Tuning a minibinder against a bacterial DUF3221 domain-containing protein

Target sequence: MIPVFALCLLAACSARKEATRPLTPGVEVVQCTLASNREFVGVLFRTTGPERYDPERMEAYLIDEATGEKYPVVRLQRIGRIAEFTTPGEKGVHHVMFRNREGKLKVGSYVTVVIGPGRQERVLIGE

Starting binder, 70 residues: SMEELMEEMAEIAEETAEEMHRKGRSLNENLDEFYARVAERLRREEPGYSEEAIEFAVEHLRKELESYMN

Modelled complex:
């Protein structure tokens, strides 16, 4: 009994250790909230891969799961040039905003968050 | 509009960062001064926006810029 059960557990643990692909950044949404009187949706997320988030190169958008409508990221123009005056840090938690056109996304809406190759479905918009 | 405020802020922020750099002030070590100067210039140059709108815009700048530093 015990040896067979232990072997199954070891196999499962080994499989999980190899899950991460080094070239595709994973995305984990930490928080998704309405902001500025529903004009924006703010997403706080963590990258789970070795690559740094690059907001100037990666396409980002939300998909409203009820309608299929896409809501593109709102980027600060010149943010890359401003960042050239800083020292890059280590990976951590990042923030992006999306334009909530006409206030259609509401608290309780479900969205798919797409950031570059990273994607997380069934993200609930909170307060 | 908030988009227009964000565009003006981005221009002001780049100019402010360049000025601080030219004067030998490290942005990483003087971030509070940087954000304060951006906010002050926005208040002066864009008086039609509420303090709440300006504070929201500068907080967005802080969050996005810190993405490069984290």
């Amino acid at each position: 009994m015990i040896p067979v059960f232990a072997l199954c557990l070891l196999a499962a643990c080994s499989a999980r250790k190899e899950a991460t692909r080094p070239l595709t950044p994973g995305v984990e949404v930490v928080q998704c909230t309405l902001a500025s009187n529903r004009e924006f949706v703010g997403v706080l997320f963590r990258t789970t891969g070795p690559e740094r988030y690059d907001p100037e190169r990666m396409e980002a958008y939300l998909i409203d799961e009820a309608t299929g409508e896409k809501y593109p990221v709102v980027r600060l123009q010149r943010i890359g040039r401003i960042a050239e005056f800083t020292t890059p840090g280590e990976k951590g938690v990042h923030h992006v905003m999306f334009r909530n056109r006409e206030g259609k996304l509401k608290v309780g809406s479900y969205v798919t968050v797409v950031i570059g190759p990273g994607r997380q479905e069934r993200v609930l918009i909170g307060e | 509009s908030m988009e227009e405020l964000m565009e003006e802020m981005a221009e002001i922020a780049e100019e402010t960062a360049e000025e601080m750099h030219r004067k030998g002030r490290s942005l990483n070590e003087n971030l509070d001064e940087f954000y304060a100067r951006v906010a002050e210039r926005l208040r002066r140059e864009e008086p039609g926006y509420s303090e709440e709108a300006i504070e929201f815009a500068v907080e967005h700048l802080r969050k996005e810029l810190e993405s490069y530093m984290n």

The site centered on a helical stretch of the target, R78 to F85, with its flanking loops and strand residues including F40, H95, M97 and R99. The binder met it mainly with its first and third helices. Every binding verdict below was a prediction drawn from a computed structure, and nothing was measured.

Trial 1 introduced L27F/E64K, and the result was a large decline in predicted binding. Binder L27 had rested on target F85, and binder E64 on target L76 and I79. The variant could not be placed reliably, so the added bulk and the reversed charge could not be told apart as causes.

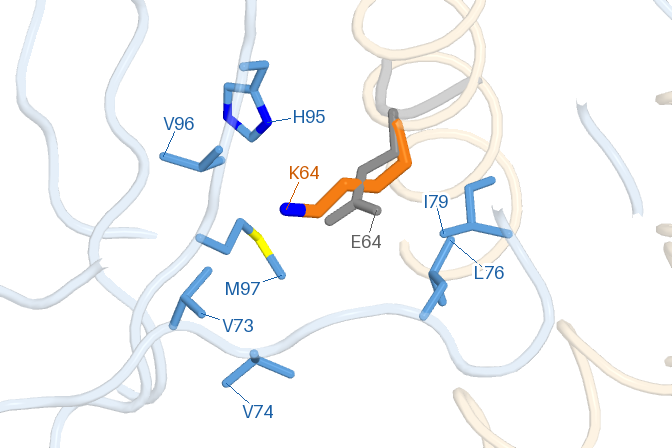
E64K near target L76, I79 and H95, with the variant laid onto the earlier design's pose (old side chain gray, new one orange, target residues blue). In every panel, a dashed line is a polar contact in that particular model; a bond that most other predictions lack is treated as absent in the text.

When M69L was introduced in trial 2, the modeled complex was weaker. At the end of the binder's third helix, leucine kept methionine's contact with target T86 and added a backbone hydrogen bond to target G89. Binder F56 and L65, however, lost their contacts with target F40 and T86, respectively. The shorter, branched side chain may have fitted less well.

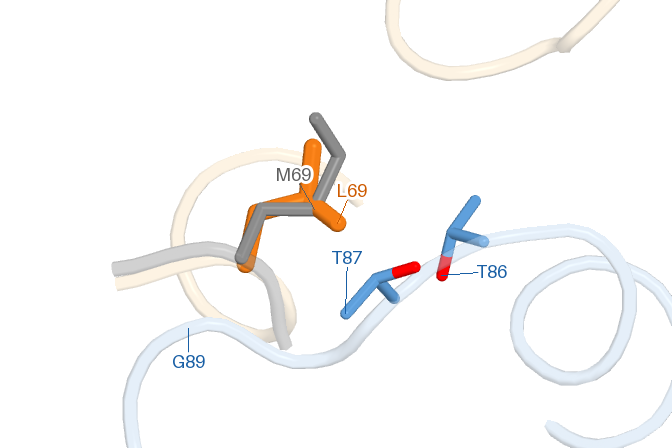
M69L beside target T86, T87 and G89, with the old binder laid onto the new pose.

Trial 3 tested E3L/K63V, and the predicted verdict was neutral for binding. Binder position 3 gave up its salt bridge with target R99 and only grazed the surface, while V63 lay against target H95 as the lysine had. New binder contacts with target I82 may have offset the losses. The mutations were not kept.

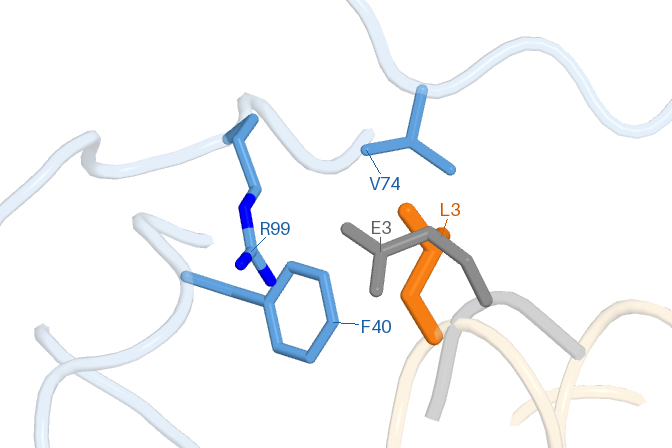
E3L with target F40, V74 and R99.

In trial 4, the M6L variant's predicted affinity rose above the running best. In the binder's first helix, methionine had packed against target L76, whereas leucine only brushed target V74, L76 and M97. These contacts did not explain the gain, although leucine's fewer rotatable bonds could have made it cheaper to hold in place. M6L was carried forward.

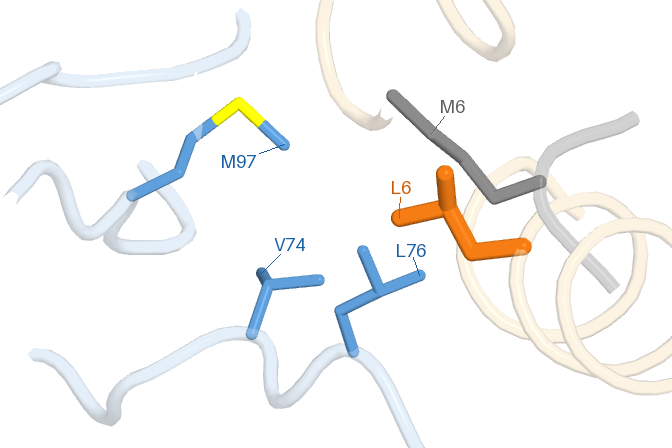
M6L with target V74, L76 and M97.

Trial 5 assessed E14M, whose computed binding was weaker than that of the running best. Binder E14, in the first helix, had formed salt bridges with target R78 and R81. Methionine touched both arginines and also reached target I82 and F85, but carried no charge. The wider packing apparently could not replace the ion pairs.

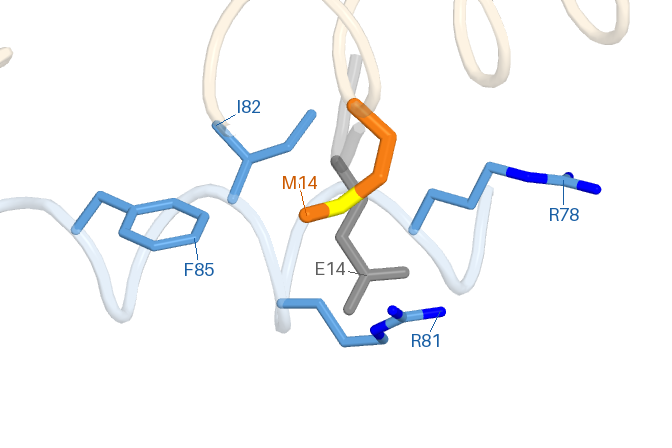
E14M among target R78, R81, I82 and F85.

Trial 6 brought in M69Q, and with it a decline in predicted binding. Like leucine before it, glutamine stayed on target T86 and gained the backbone hydrogen bond to target G89, while binder L65 slipped off T86. With both a branched and a polar replacement faring worse, this spot seemed to suit methionine's flexible, nonpolar chain.

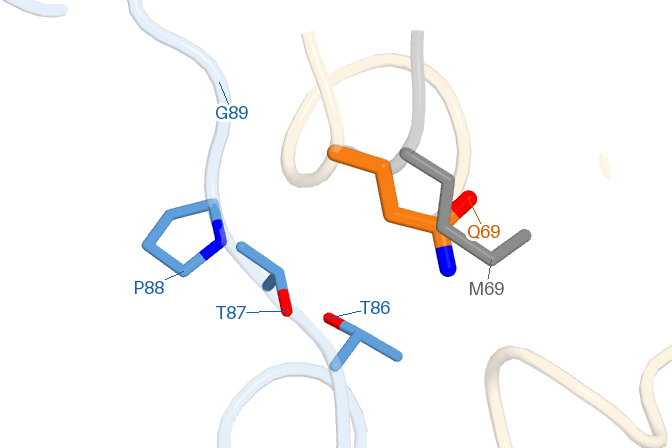
M69Q beside target T86, T87, P88 and G89.

With S67M in trial 7, the complex was predicted to be weaker. Binder S67, late in the third helix, had sat against target H94. Methionine kept that contact and extended to target Y53, so lost packing was not the explanation. A small hydroxyl group may have been the better neighbor for the polar histidine.

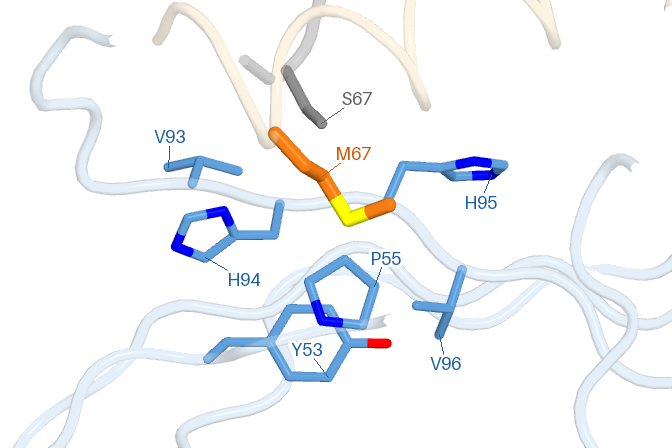
S67M with target Y53, P55, H94 and H95.

Trial 8 paired E14D/Y68R, a change predicted to destabilize binding. Binder D14 preserved the salt bridges with target R78 and R81. Binder R68 gained one with target E56 and still touched target I79 and A83, but lost tyrosine's packing on target P55 and its backbone hydrogen bond to target G89. Either the missing ring or aspartate's shorter reach could have been responsible.

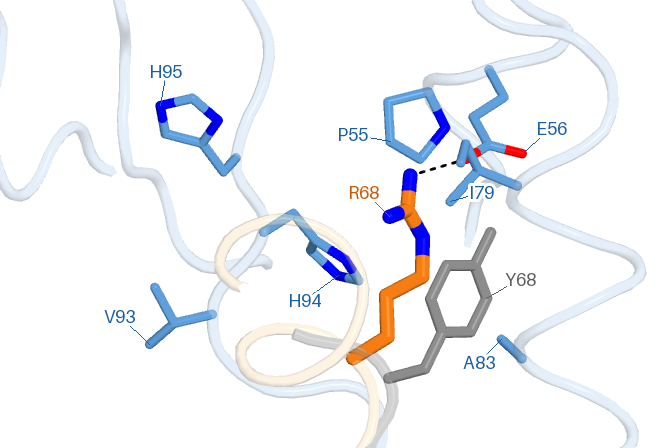
Y68R with target P55, E56, I79 and A83.

The E18H/H60S variant of trial 9 sank below the running best in predicted affinity. Binder position 18 stayed against target F85. In the binder's third helix, H60 had packed against target L76 and M97, whereas serine scarcely reached M97. Leaving that hydrophobic patch uncovered was a plausible cost, though neither mutation was tested alone.

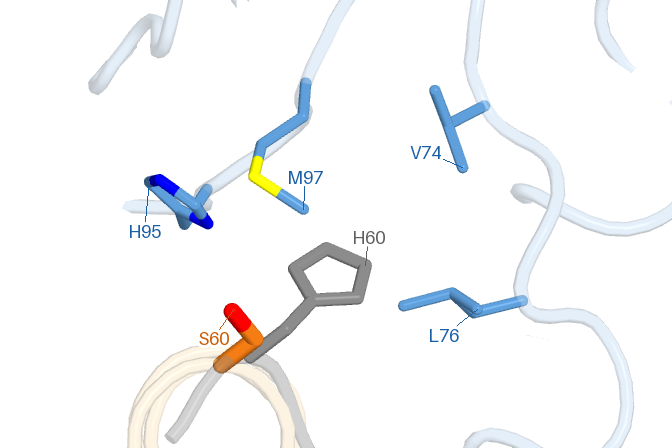
H60S with target V74, L76, H95 and M97.

Trial 10 examined E14I/H21I, and its modeled binding was far weaker than that of the running best. Binder E14 had paired with target R78 and R81, and binder H21 had leaned on target F85. No trustworthy placement emerged for the variant. Removing the acid and putting two beta-branched residues into one helix could both have contributed.

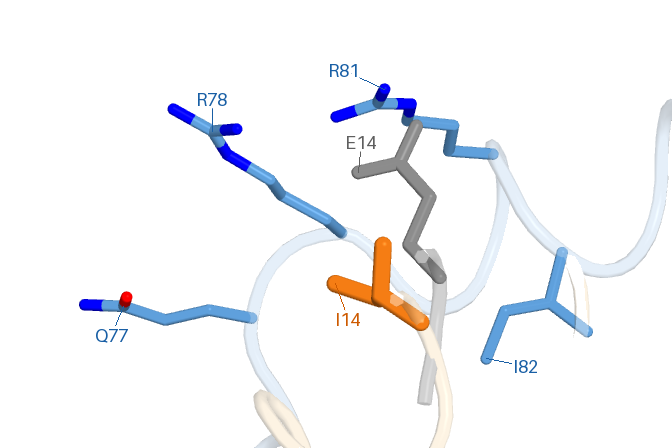
E14I near target Q77, R78, R81 and I82.

Introducing E18R/H60Y in trial 11 gave a large improvement in predicted binding. Binder Y60 kept histidine's contacts with target L76 and M97, added target I79 and H95, and hydrogen-bonded to the backbone of target V74. A tyrosine ring can cover nonpolar surface while its hydroxyl finds a polar partner. Binder R18 remained on target F85 but brought a like charge close to target R81. Tyrosine therefore looked the likelier source of the gain, although no variant separated the two. Both joined M6L in the running best.

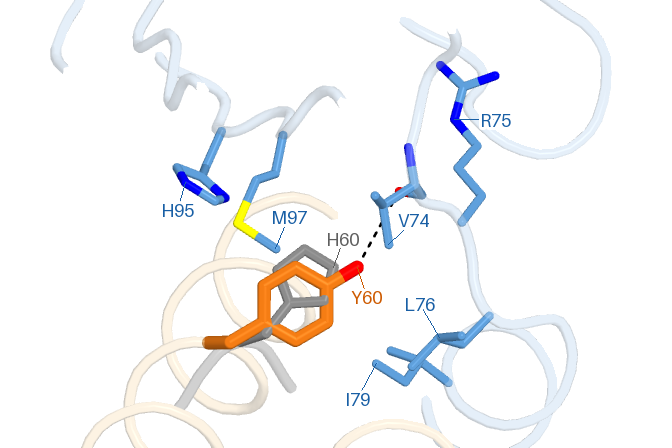
H60Y with target V74, L76, I79, H95 and M97.

Once F56L was introduced in trial 12, the modeled complex was much weaker. From the third helix, binder F56 had spanned target A35, S36, F40 and M97, while leucine reached only S36 and F40. Binder E3 also lost its packing against target F40 and R99. The broad aromatic ring seemed necessary to fill this part of the site.

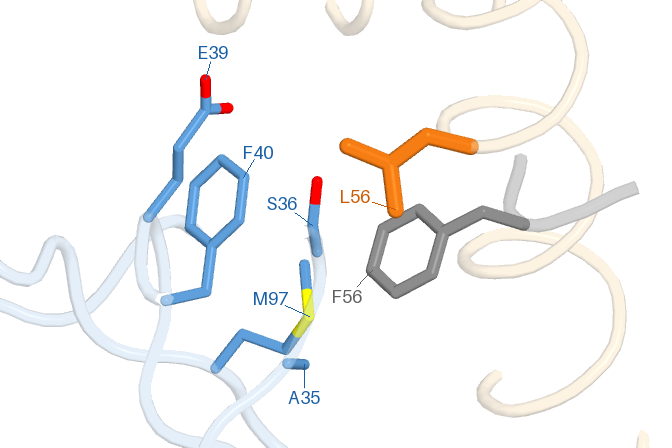
F56L with target A35, S36, F40 and M97.

Trial 13 made the mutation E7D, which was predicted to be strongly destabilizing for binding. Both acids made only glancing contact with target L76, and the one loss elsewhere was the packing of binder E14 against target R81. The contacts hardly accounted for so large a drop. Aspartate favors helices less than glutamate does and may have unsettled the binder's first helix.

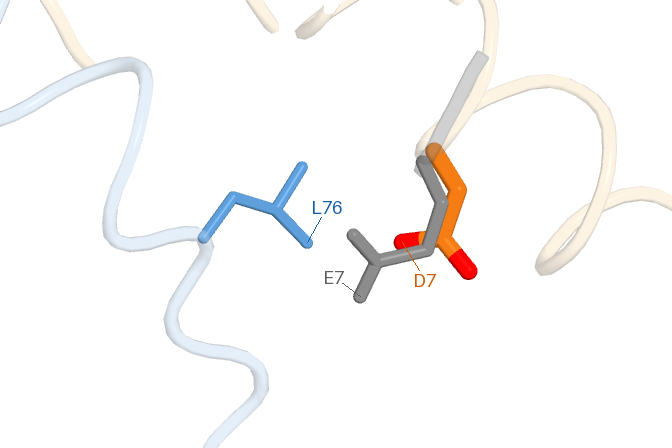
E7D near target L76.

For E11A/K63M in trial 14, predicted affinity climbed above the running best. Binder A11 still touched target R78 and binder M63 still touched target H95, while neighboring binder E64 gained packing against H95. Alanine favors helices, and methionine offers lysine's long nonpolar stem without the charge, but neither could be credited separately. Both were carried forward.

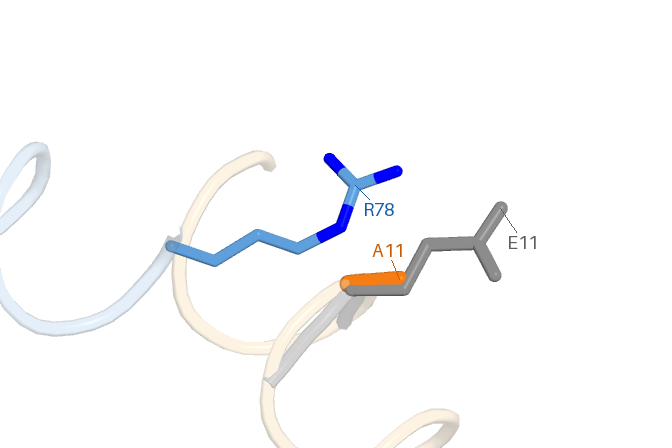
E11A beside target R78.

Trial 15 evaluated L61F/E64S, whose predicted binding was weaker than that of the running best. Binder F61 added target I82 to leucine's contact with target I79. Binder S64 hydrogen-bonded to the side chain and backbone of target H95, but lost glutamate's packing against I79 and H95. Glutamate's length may have mattered, or the new ring may have shifted the first helix, where several contacts changed.

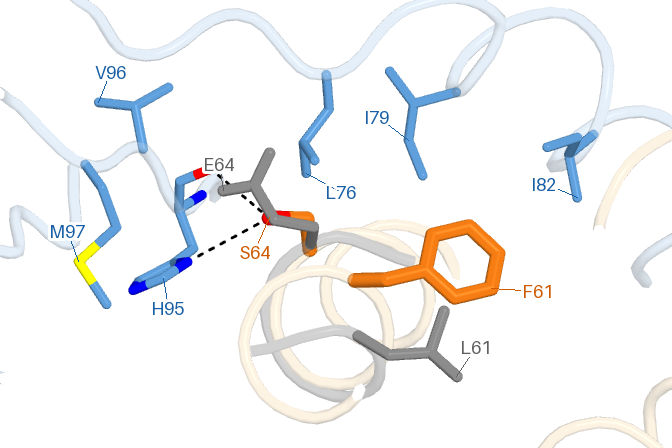
E64S and L61F with target L76, I79, I82, H95 and M97.

Introducing A13L in trial 16 produced a steep decline in predicted binding. Binder A13, in the first helix, had only just touched target I82, and the variant had no dependable modeled position. Light contact evidently did not guarantee spare room, and leucine may have crowded the target or the binder's own core.

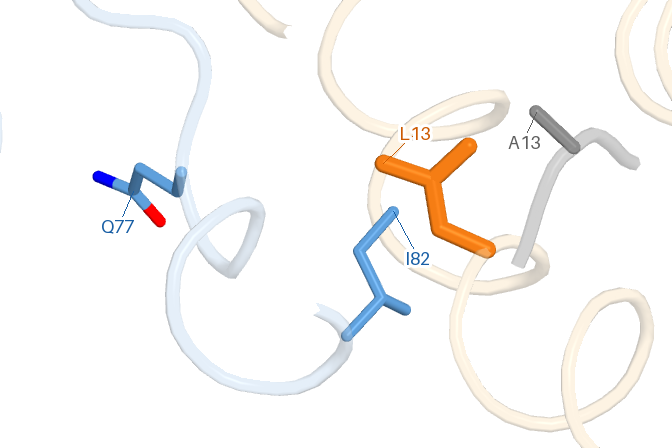
A13L near target Q77 and I82.

When L6I/E14L was introduced in trial 17, the computed complex was much weaker. Binder I6 skimmed the target much as leucine had. Binder L14 still lay against target R78, R81 and I82 but lost both salt bridges. That echoed E14M, although isoleucine's share in the decline was unknown.

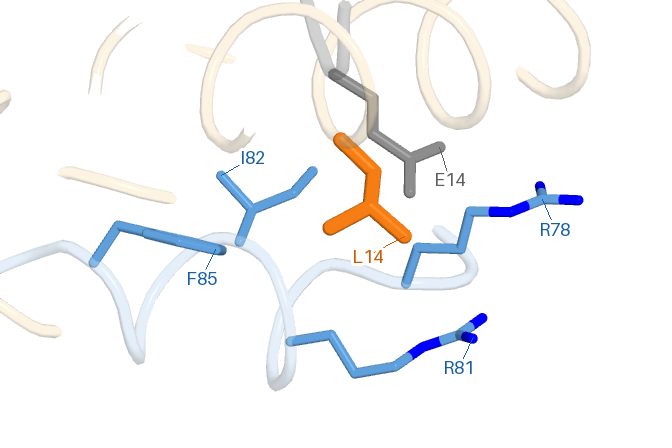
E14L among target R78, R81, I82 and F85.

The best design overall was the one from trial 14, M6L/E11A/E18R/H60Y/K63M. Its interface was modeled with confidence, and its predicted binding was far better than that of the starting binder.

Final binder: SMEELLEEMAAIAEETAREMHRKGRSLNENLDEFYARVAERLRREEPGYSEEAIEFAVEYLRMELESYMN

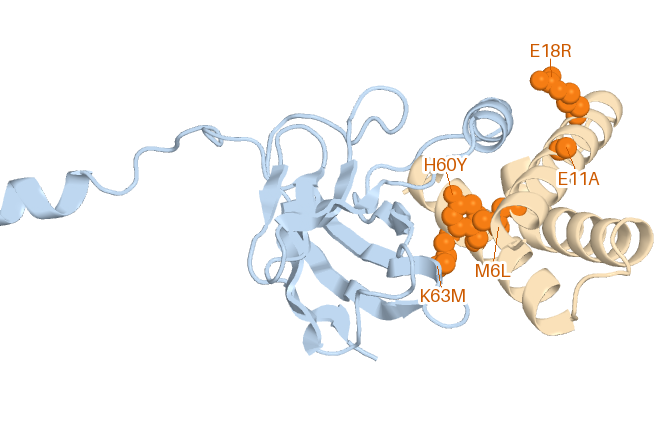
The whole final complex, with the target pale blue, the binder pale orange and the side chains that differ from the start as orange spheres.

Against this target, the predictions favored two aromatic residues on the binder's third helix: phenylalanine at 56 over target F40 and M97, and tyrosine at 60, reaching target L76, I79, H95 and the V74 backbone. They also favored glutamate at binder position 14, facing target R78 and R81. Every variant with a hydrophobic residue there fared worse.

Around these anchors, single mutations pointed to leucine at binder position 6, glutamate at 7, alanine at 13, serine at 67 and methionine at 69. Support for binder A11, R18, M63, E64 and Y68 was less direct, because those positions changed only in pairs. The predictions argued against shrinking the aromatic anchors, removing the acid at 14, enlarging 13 or 67, and shortening 7 to aspartate, even where the substitution looked conservative or touched more of the target.